Target, a DUF1033 family protein from Rossellomorea (possibly one domain of it): MEKRWRVVSTKSDAEPWWFFDGWEKDIMEEWTFKDKHDAIEKYIKDIQSFQEKFPHKKMKKYHSIAFWDKREVAFCEACDDDLQVYHGLILFEDDKPMVIIDDSETAYKIDESMKTNR

Starting design, a 71-residue helical minibinder: QNQQNEQEKKELKREIKQKKKIAKFLLEEIRRIRERNPGGSAEAAEEIAPLIGDFFEVLAEIAELIEALAQ

Backbone model:
Amino acid sequence: MEKRWRVVSTKSDAEPWWFFDGWEKDIMEEWTFKDKHDAIEKYIKDIQSFQEKFPHKKMKKYHSIAFWDKREVAFCEACDDDLQVYHGLILFEDDKPMVIIDDSETAYKIDESMKTNR
Amino acid sequence: QNQQNEQEKKELKREIKQKKKIAKFLLEEIRRIRERNPGGSAEAAEEIAPLIGDFFEVLAEIAELIEALAQ
């Protein structure tokens, strides 16, 4: 089997990095690459694009980022209240989030992309 | 001005509630791992450790939000 990389966006009532059962139903877009560097490039472009739309962000382990606007909420009937909507970006290597912590070049590129002014 | 402060407090309360749900999900996942591994195992401990870390991280976020709400 050939290795593949994916960039996935989500829209959910939780940050993308929890992977609770059924999280896949929240996928909005998915891009598949045969080249690791093409996937990283796409991921970084999406980070920059999302930062233009959403004033708040938080990253976990480089492979997952949550973006949100406090004004964007969704009514939850089971909760009888509004929930914060999160827009997620995830970088996968095969079926698992990419391990980036020891890849200093990739981590640096991602860190730089997160420094955009709001 | 009172409307602005009221809106900010409503947003903080919503965020706290949502984070409490996440904390509950983490505790339930830890419980499930322990139930399917009675007596404990190295593999179970490896699965549980990052969930405990995540749980304390969410608790710290809740504490910060509660402090902000009290202002």

The target site combines strands (including K58, K60, W68, V73, D81 to Q84 and Y86), loops (including D13, E15, F20, D21 and K70) and helical residues (W17, W18 and C79). Nothing here is measured: the structures are computed, and each outcome is inferred from a model's assessment of the interface.

Every swap is in the binder, and each variant is compared with the baseline, the best design up to that point. The first baseline is the starting design, which the model cannot place reliably on the target.

## Positions 14 and 21

What does R14→K/K21→A do in the first helix? It is predicted to weaken binding. One swap keeps a positive charge and the other removes one, but neither design docks convincingly, so contacts cannot explain the difference.

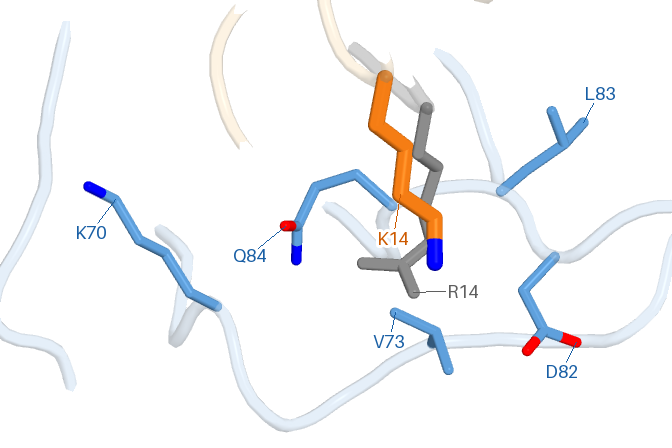
R14→K beside target K70, V73, D82, L83 and Q84, with the old side chain gray, the new one orange and target residues blue. Only one of the repeated predictions is pictured each time, with dashes for its possible hydrogen bonds; the text goes by what most predictions agree on, which may be fewer bonds.

## Positions 21, 54 and 57

How does K21→D/D54→S/E57→Y fare? It ranks lower. The swaps reverse a charge on the first helix and remove acids from the second. The placement remains uncertain, leaving no structural explanation.

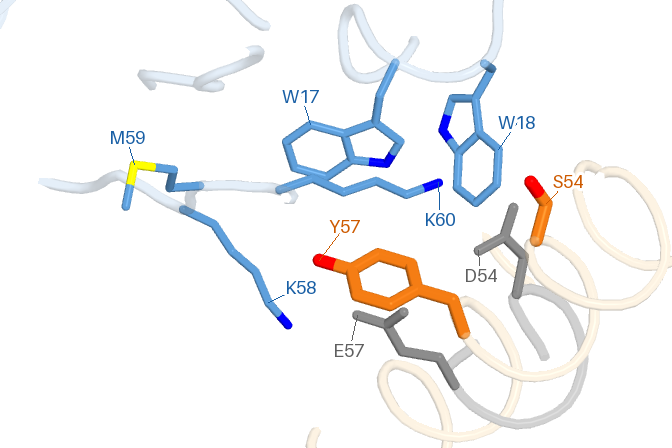
E57→Y and D54→S with target W17, W18, K58 and K60.

## Positions 11 and 29

What follows from E11→Y/E29→M, both in the first helix? The result is a large predicted gain, and this variant becomes the baseline. The binder now takes a definite position. Its Y11 hydrogen-bonds to target W68 and lies against target K70, plausibly because tyrosine offers both a hydroxyl and a flat ring for lysine's long chain. Binder M29 makes no consistent contact at this stage, though its contribution cannot be separated from Y11's.

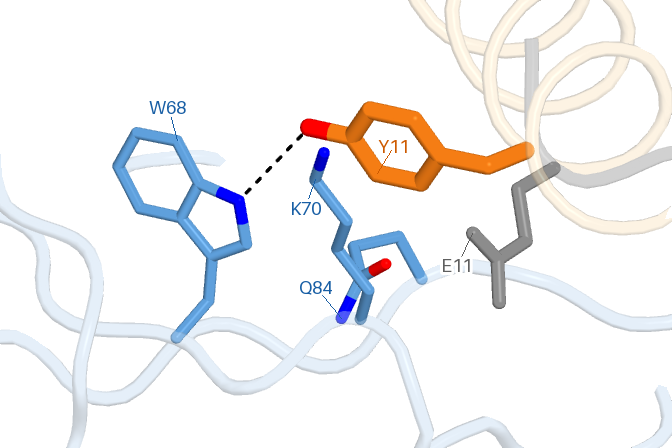
E11→Y with target W68, K70 and Q84.

## Positions 14 and 17

What about R14→M/K17→R? This is expected to be a weaker binder. Binder R14 hydrogen-bonds to the backbone of target K70 while resting on target V73, D82 and L83. Methionine keeps the packing and adds target Q84, but cannot donate that bond. Binder R17 retains lysine's salt bridge to target D81 and reaches the backbone of target D82. These additions apparently do not offset the losses, which include hydrogen bonds from binder Y11 and E15 to target W68 and Y86, respectively.

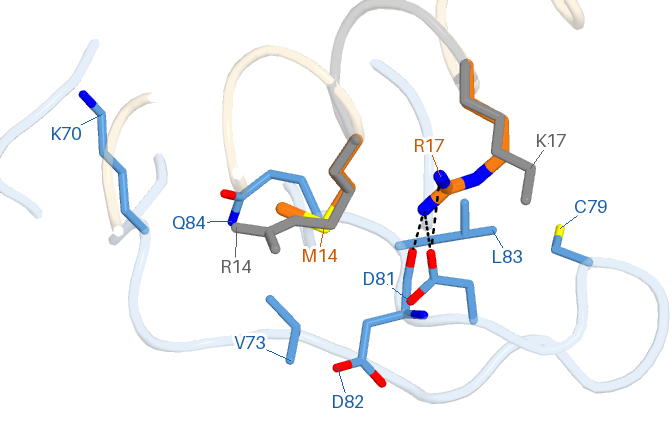
R14→M and K17→R with target K70, V73, D81, D82 and L83.

## Positions 14 and 19

Where does R14→L/K19→N leave the design? It ranks far lower and can no longer be placed reliably. Leucine lacks arginine's reach and cannot bond to the backbone of target K70. Asparagine lacks the charge behind binder K19's salt bridge to target E15. Either loss could be responsible.

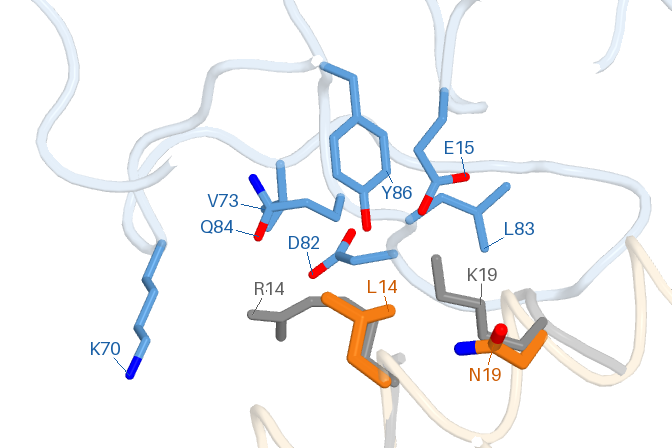
R14→L and K19→N with target E15, K70, V73, D82 and L83.

## Positions 11, 18 and 47

What is the effect of Y11→F/Q18→N/E47→R? It is predicted to be very harmful. Binder F11 still leans on target K70 but has no hydroxyl for target W68. Binder N18 preserves glutamine's hydrogen bonds to the backbone of target D13 and Q84, while position 47, on the second helix, has no regular partner before or after. Binder R14 and E15 also lose their hydrogen bonds to the target, suggesting that small changes here unsettle neighbouring contacts.

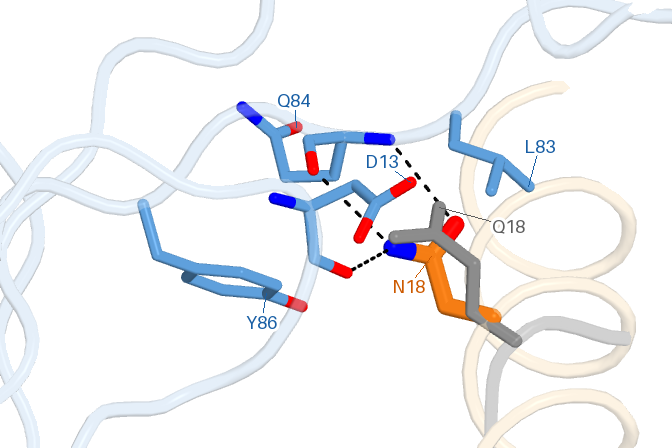
Q18→N with target D13, L83, Q84 and Y86.

## Positions 18 and 58

How does the model judge Q18→E/V58→H? It gives a large predicted loss, with no dependable docking. Glutamate has glutamine's shape, but its side chain cannot donate hydrogen bonds to backbone carbonyls, and it would bring negative charge near target D13. On the second helix, histidine replaces a compact valine that touches target W18, so that fit may suffer too.

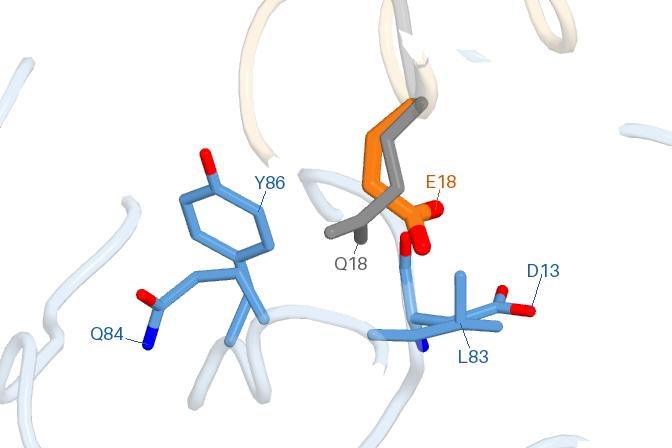
Q18→E laid onto the baseline's pose, with target D13, L83, Q84 and Y86.

## Positions 8 and 14

What happens with E8→Y/R14→D? Binding is predicted to weaken sharply, and the placement becomes uncertain. Tyrosine cannot replace binder E8's salt bridge to target K70. Aspartate is too short to mimic binder R14 and would sit near target D82, where repulsion is likely.

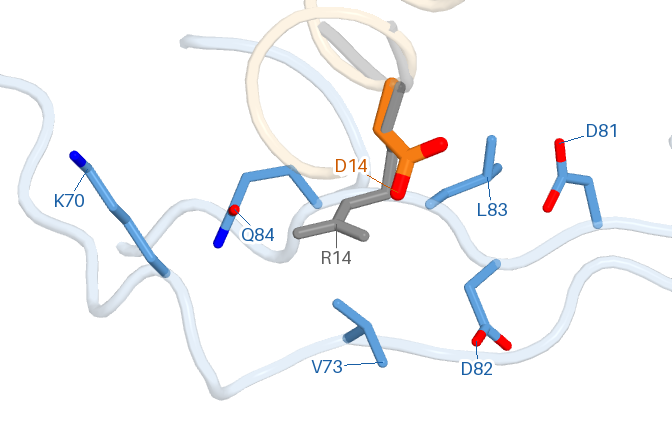
R14→D laid onto the baseline's pose, with target K70, V73, D81 and D82.

## Positions 26 and 57

How does L26→I/E57→V compare? It ranks lower. On the first helix, isoleucine touches target W18 and F20 just as leucine does. On the second, valine only grazes target K60, with which glutamate forms a salt bridge. That missing charge pair is the most visible explanation, although the swaps are not tested apart.

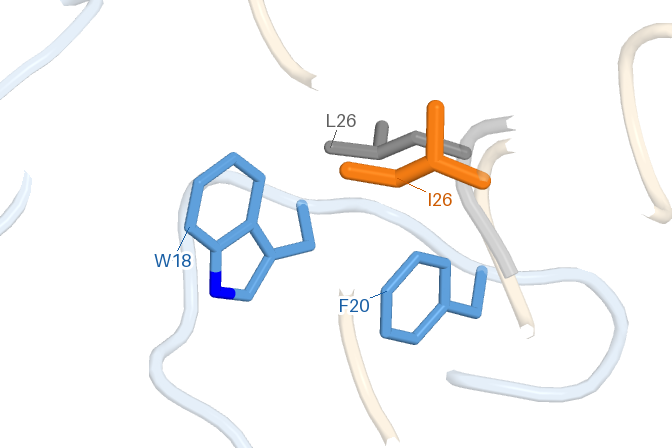
L26→I with target W18 and F20.

## Positions 18, 21 and 22

What comes of Q18→L/K21→R/I22→T? The outcome is a predicted loss. Binder L18 stays against target L83 and Q84 but gives up glutamine's backbone hydrogen bonds. Binder R21 gains a salt bridge and a backbone hydrogen bond with target D13, where lysine merely brushes target C79 and L83. Binder T22 keeps isoleucine's contacts with target W18 and F20. The bonds lost at position 18 may outweigh the gains, and binder D54's salt bridge to target K60 also disappears.

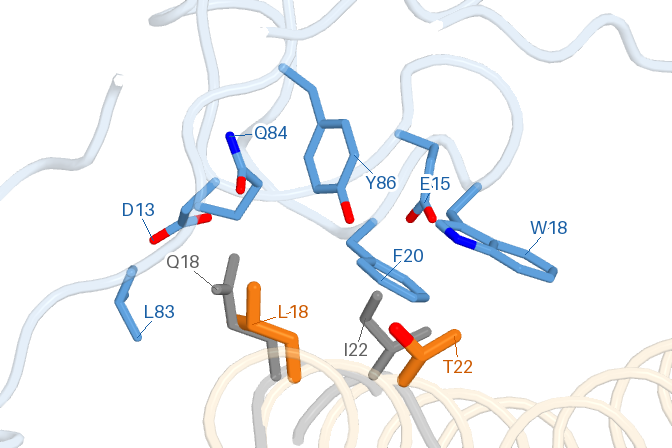
Q18→L and I22→T with target D13, W18, F20, L83 and Q84.

## Positions 17, 21 and 22

And K17→R/K21→R/I22→D? This is predicted to strengthen binding greatly, and all three swaps enter the baseline. Binder R17 holds the salt bridge to target D81, and binder R21 again engages target D13, now with binder Q18 intact. Binder R14 adds a hydrogen bond to target Q84, and binder E57 comes against target W18.

Binder D22 keeps contact with target F20, but leaves target W18 and sits near the like-charged target E15, so its contacts suggest no clear benefit. Both arginine swaps also appear in lower-ranking variants, so the gain belongs to the combination.

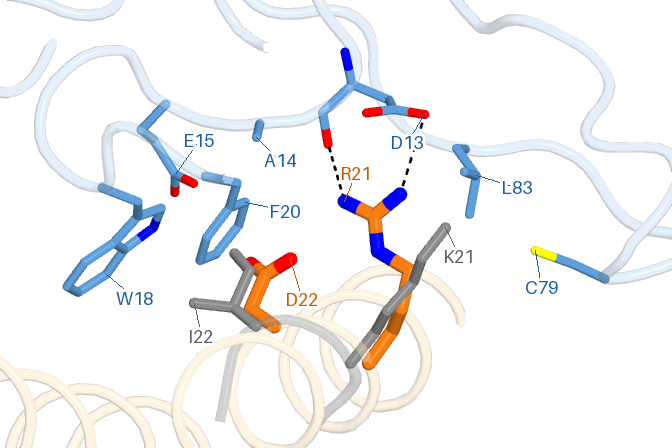
I22→D and K21→R with target D13, E15, W18, F20 and C79.

## Positions 14 and 22

What does R14→H/D22→E bring? The variant is expected to be a much weaker binder. Histidine keeps the hydrogen bond to target Q84 but no longer reaches target K70, V73 or D82. Binder E22 gains a salt bridge to target K58 while remaining near target E15. The whole binder shifts: its E15 now pairs with target K70, and its E8, Y11 and E15 lose their earlier polar partners. The new pairings seem a poor exchange for that network.

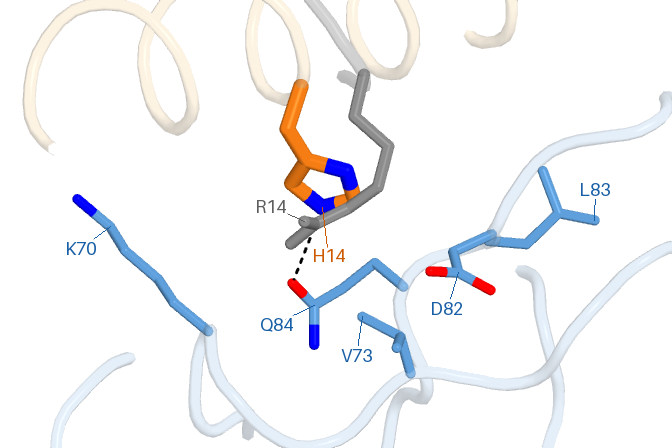
R14→H with target K70, V73, D82, L83 and Q84.

## Positions 14 and 61

How does R14→D/E61→K turn out? It ranks far lower, and the model cannot settle on a placement. Aspartate again puts an acid near target D82. On the second helix, binder E61 forms salt bridges with target K58 and K60. A lysine there would probably be repelled by both, even though it removes a like-charge pairing with target E15.

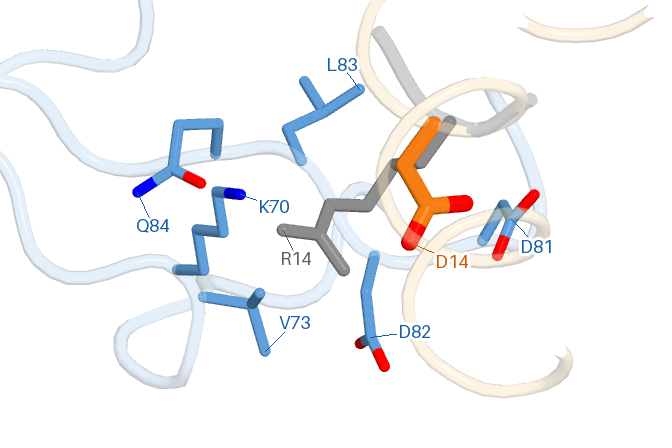
R14→D laid onto the baseline's pose, with target K70, V73, D81 and D82.

## Positions 11 and 21

What does the model make of Y11→W/R21→P? It predicts great harm and finds no reliable docking. Tryptophan is bulkier than tyrosine and lacks the hydroxyl that bonds to target W68. Proline cannot reproduce arginine's interactions with target D13 and, having no backbone NH, may distort the first helix.

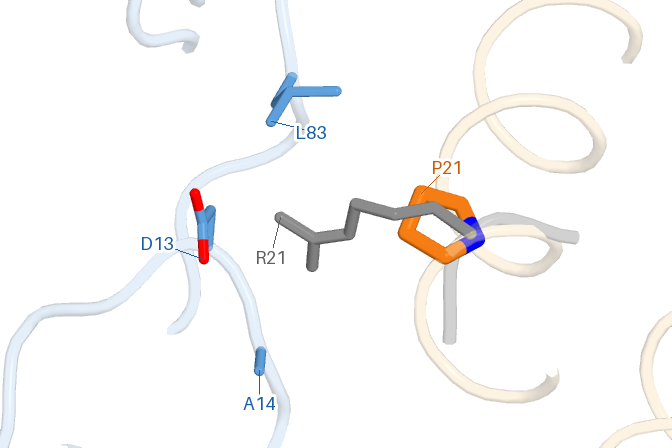
R21→P laid onto the baseline's pose, with target D13, A14 and L83.

## Positions 18 and 50

Where does Q18→T/P50→R land? It is predicted to weaken binding. Threonine only skims target D13 and L83, apparently too short for glutamine's backbone hydrogen bonds. Position 50, on the second helix, makes no lasting target contact with either side chain, which points toward position 18 as the cause.

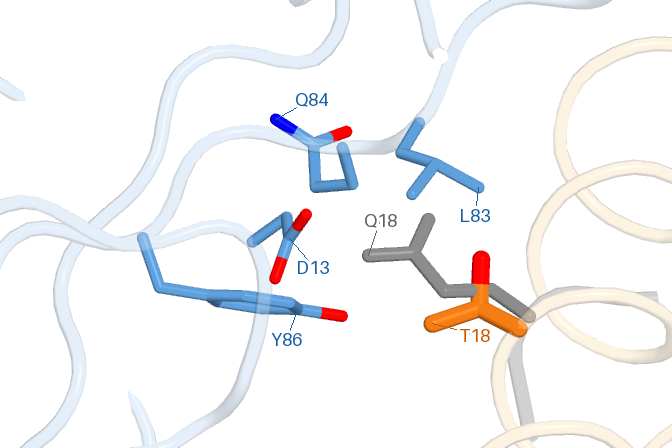
Q18→T with target D13, L83, Q84 and Y86.

## Positions 17 and 18

What about R17→K/Q18→T? This gives a large predicted loss. Binder T18 again misses the backbone of target D13 and Q84. Binder K17 keeps the salt bridge to target D81, so the contacts do not explain why this loss exceeds the previous one.

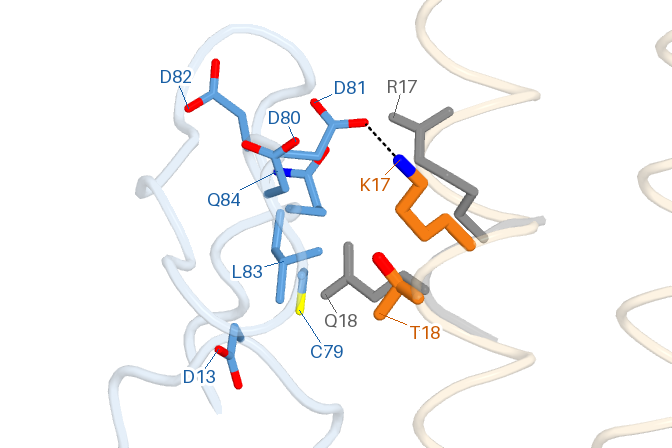
Q18→T and R17→K with target D13, D81, L83 and Q84.

## Positions 25 and 54

What changes with F25→R/D54→N? The variant ranks higher and becomes the baseline. On the first helix, arginine keeps phenylalanine's contact with target F20 and adds a salt bridge to target D13, plausibly suiting a spot that is both aromatic and acidic. Binder R21 gives up its bond to the backbone of target D13 and settles against target C79. On the second helix, asparagine touches target W18 as aspartate does. The swaps share the credit.

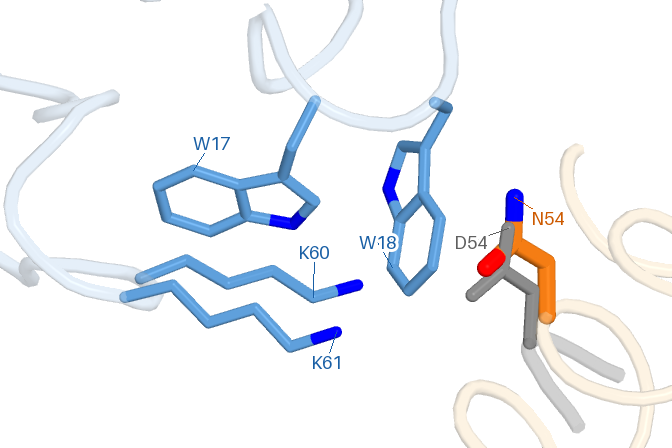
D54→N with target W17, W18, K60 and K61.

## What the target favors

That variant is the best overall, ranking far above the start with a confidently predicted interface. It carries E11→Y/K17→R/K21→R/I22→D/F25→R/E29→M/D54→N.

Final design: QNQQNEQEKKYLKREIRQKKRDAKRLLEMIRRIRERNPGGSAEAAEEIAPLIGNFFEVLAEIAELIEALAQ

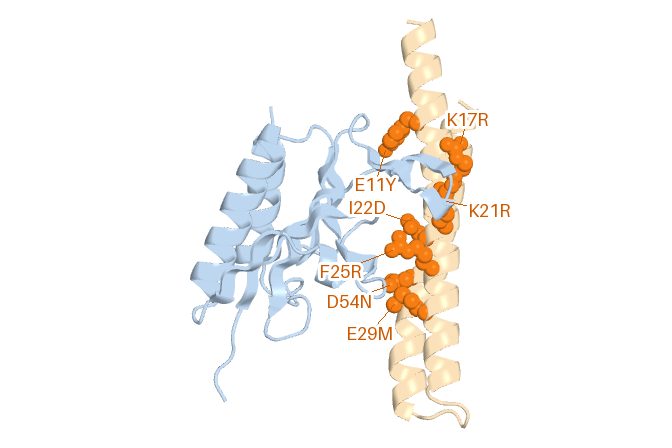
The final complex, with the target pale blue, the binder pale orange and side chains that differ from the start as orange spheres.

The predictions favor a first helix that combines packing with well-placed hydrogen bonds. Binder Y11 supplies a ring for target K70 and a hydroxyl for target W68. Binder R14 offers length and hydrogen-bond donors for target K70 and Q84, and binder Q18 reaches the backbone of target D13 and Q84 with a neutral amide. Once these three are in place, every variant replacing one ranks lower, though always alongside other swaps. Binder E15 adds a hydrogen bond to target Y86.

Complementary charges surround this core. In the final model, binder R17 and R21 pair with target D81, binder R25 with target D13, binder K19 with target E15, and binder R32 with target D21. Binder acids E8, E57 and E61 meet target K70, K60 and K58, respectively. Nonpolar side chains cover the exposed aromatics, with binder L26 and M29 on target F20 and binder V58 on target W18.

The predictions argue against acids at binder positions 14 and 18, shorter or purely hydrophobic replacements there, proline within the first helix, and removing the acids that face target lysines.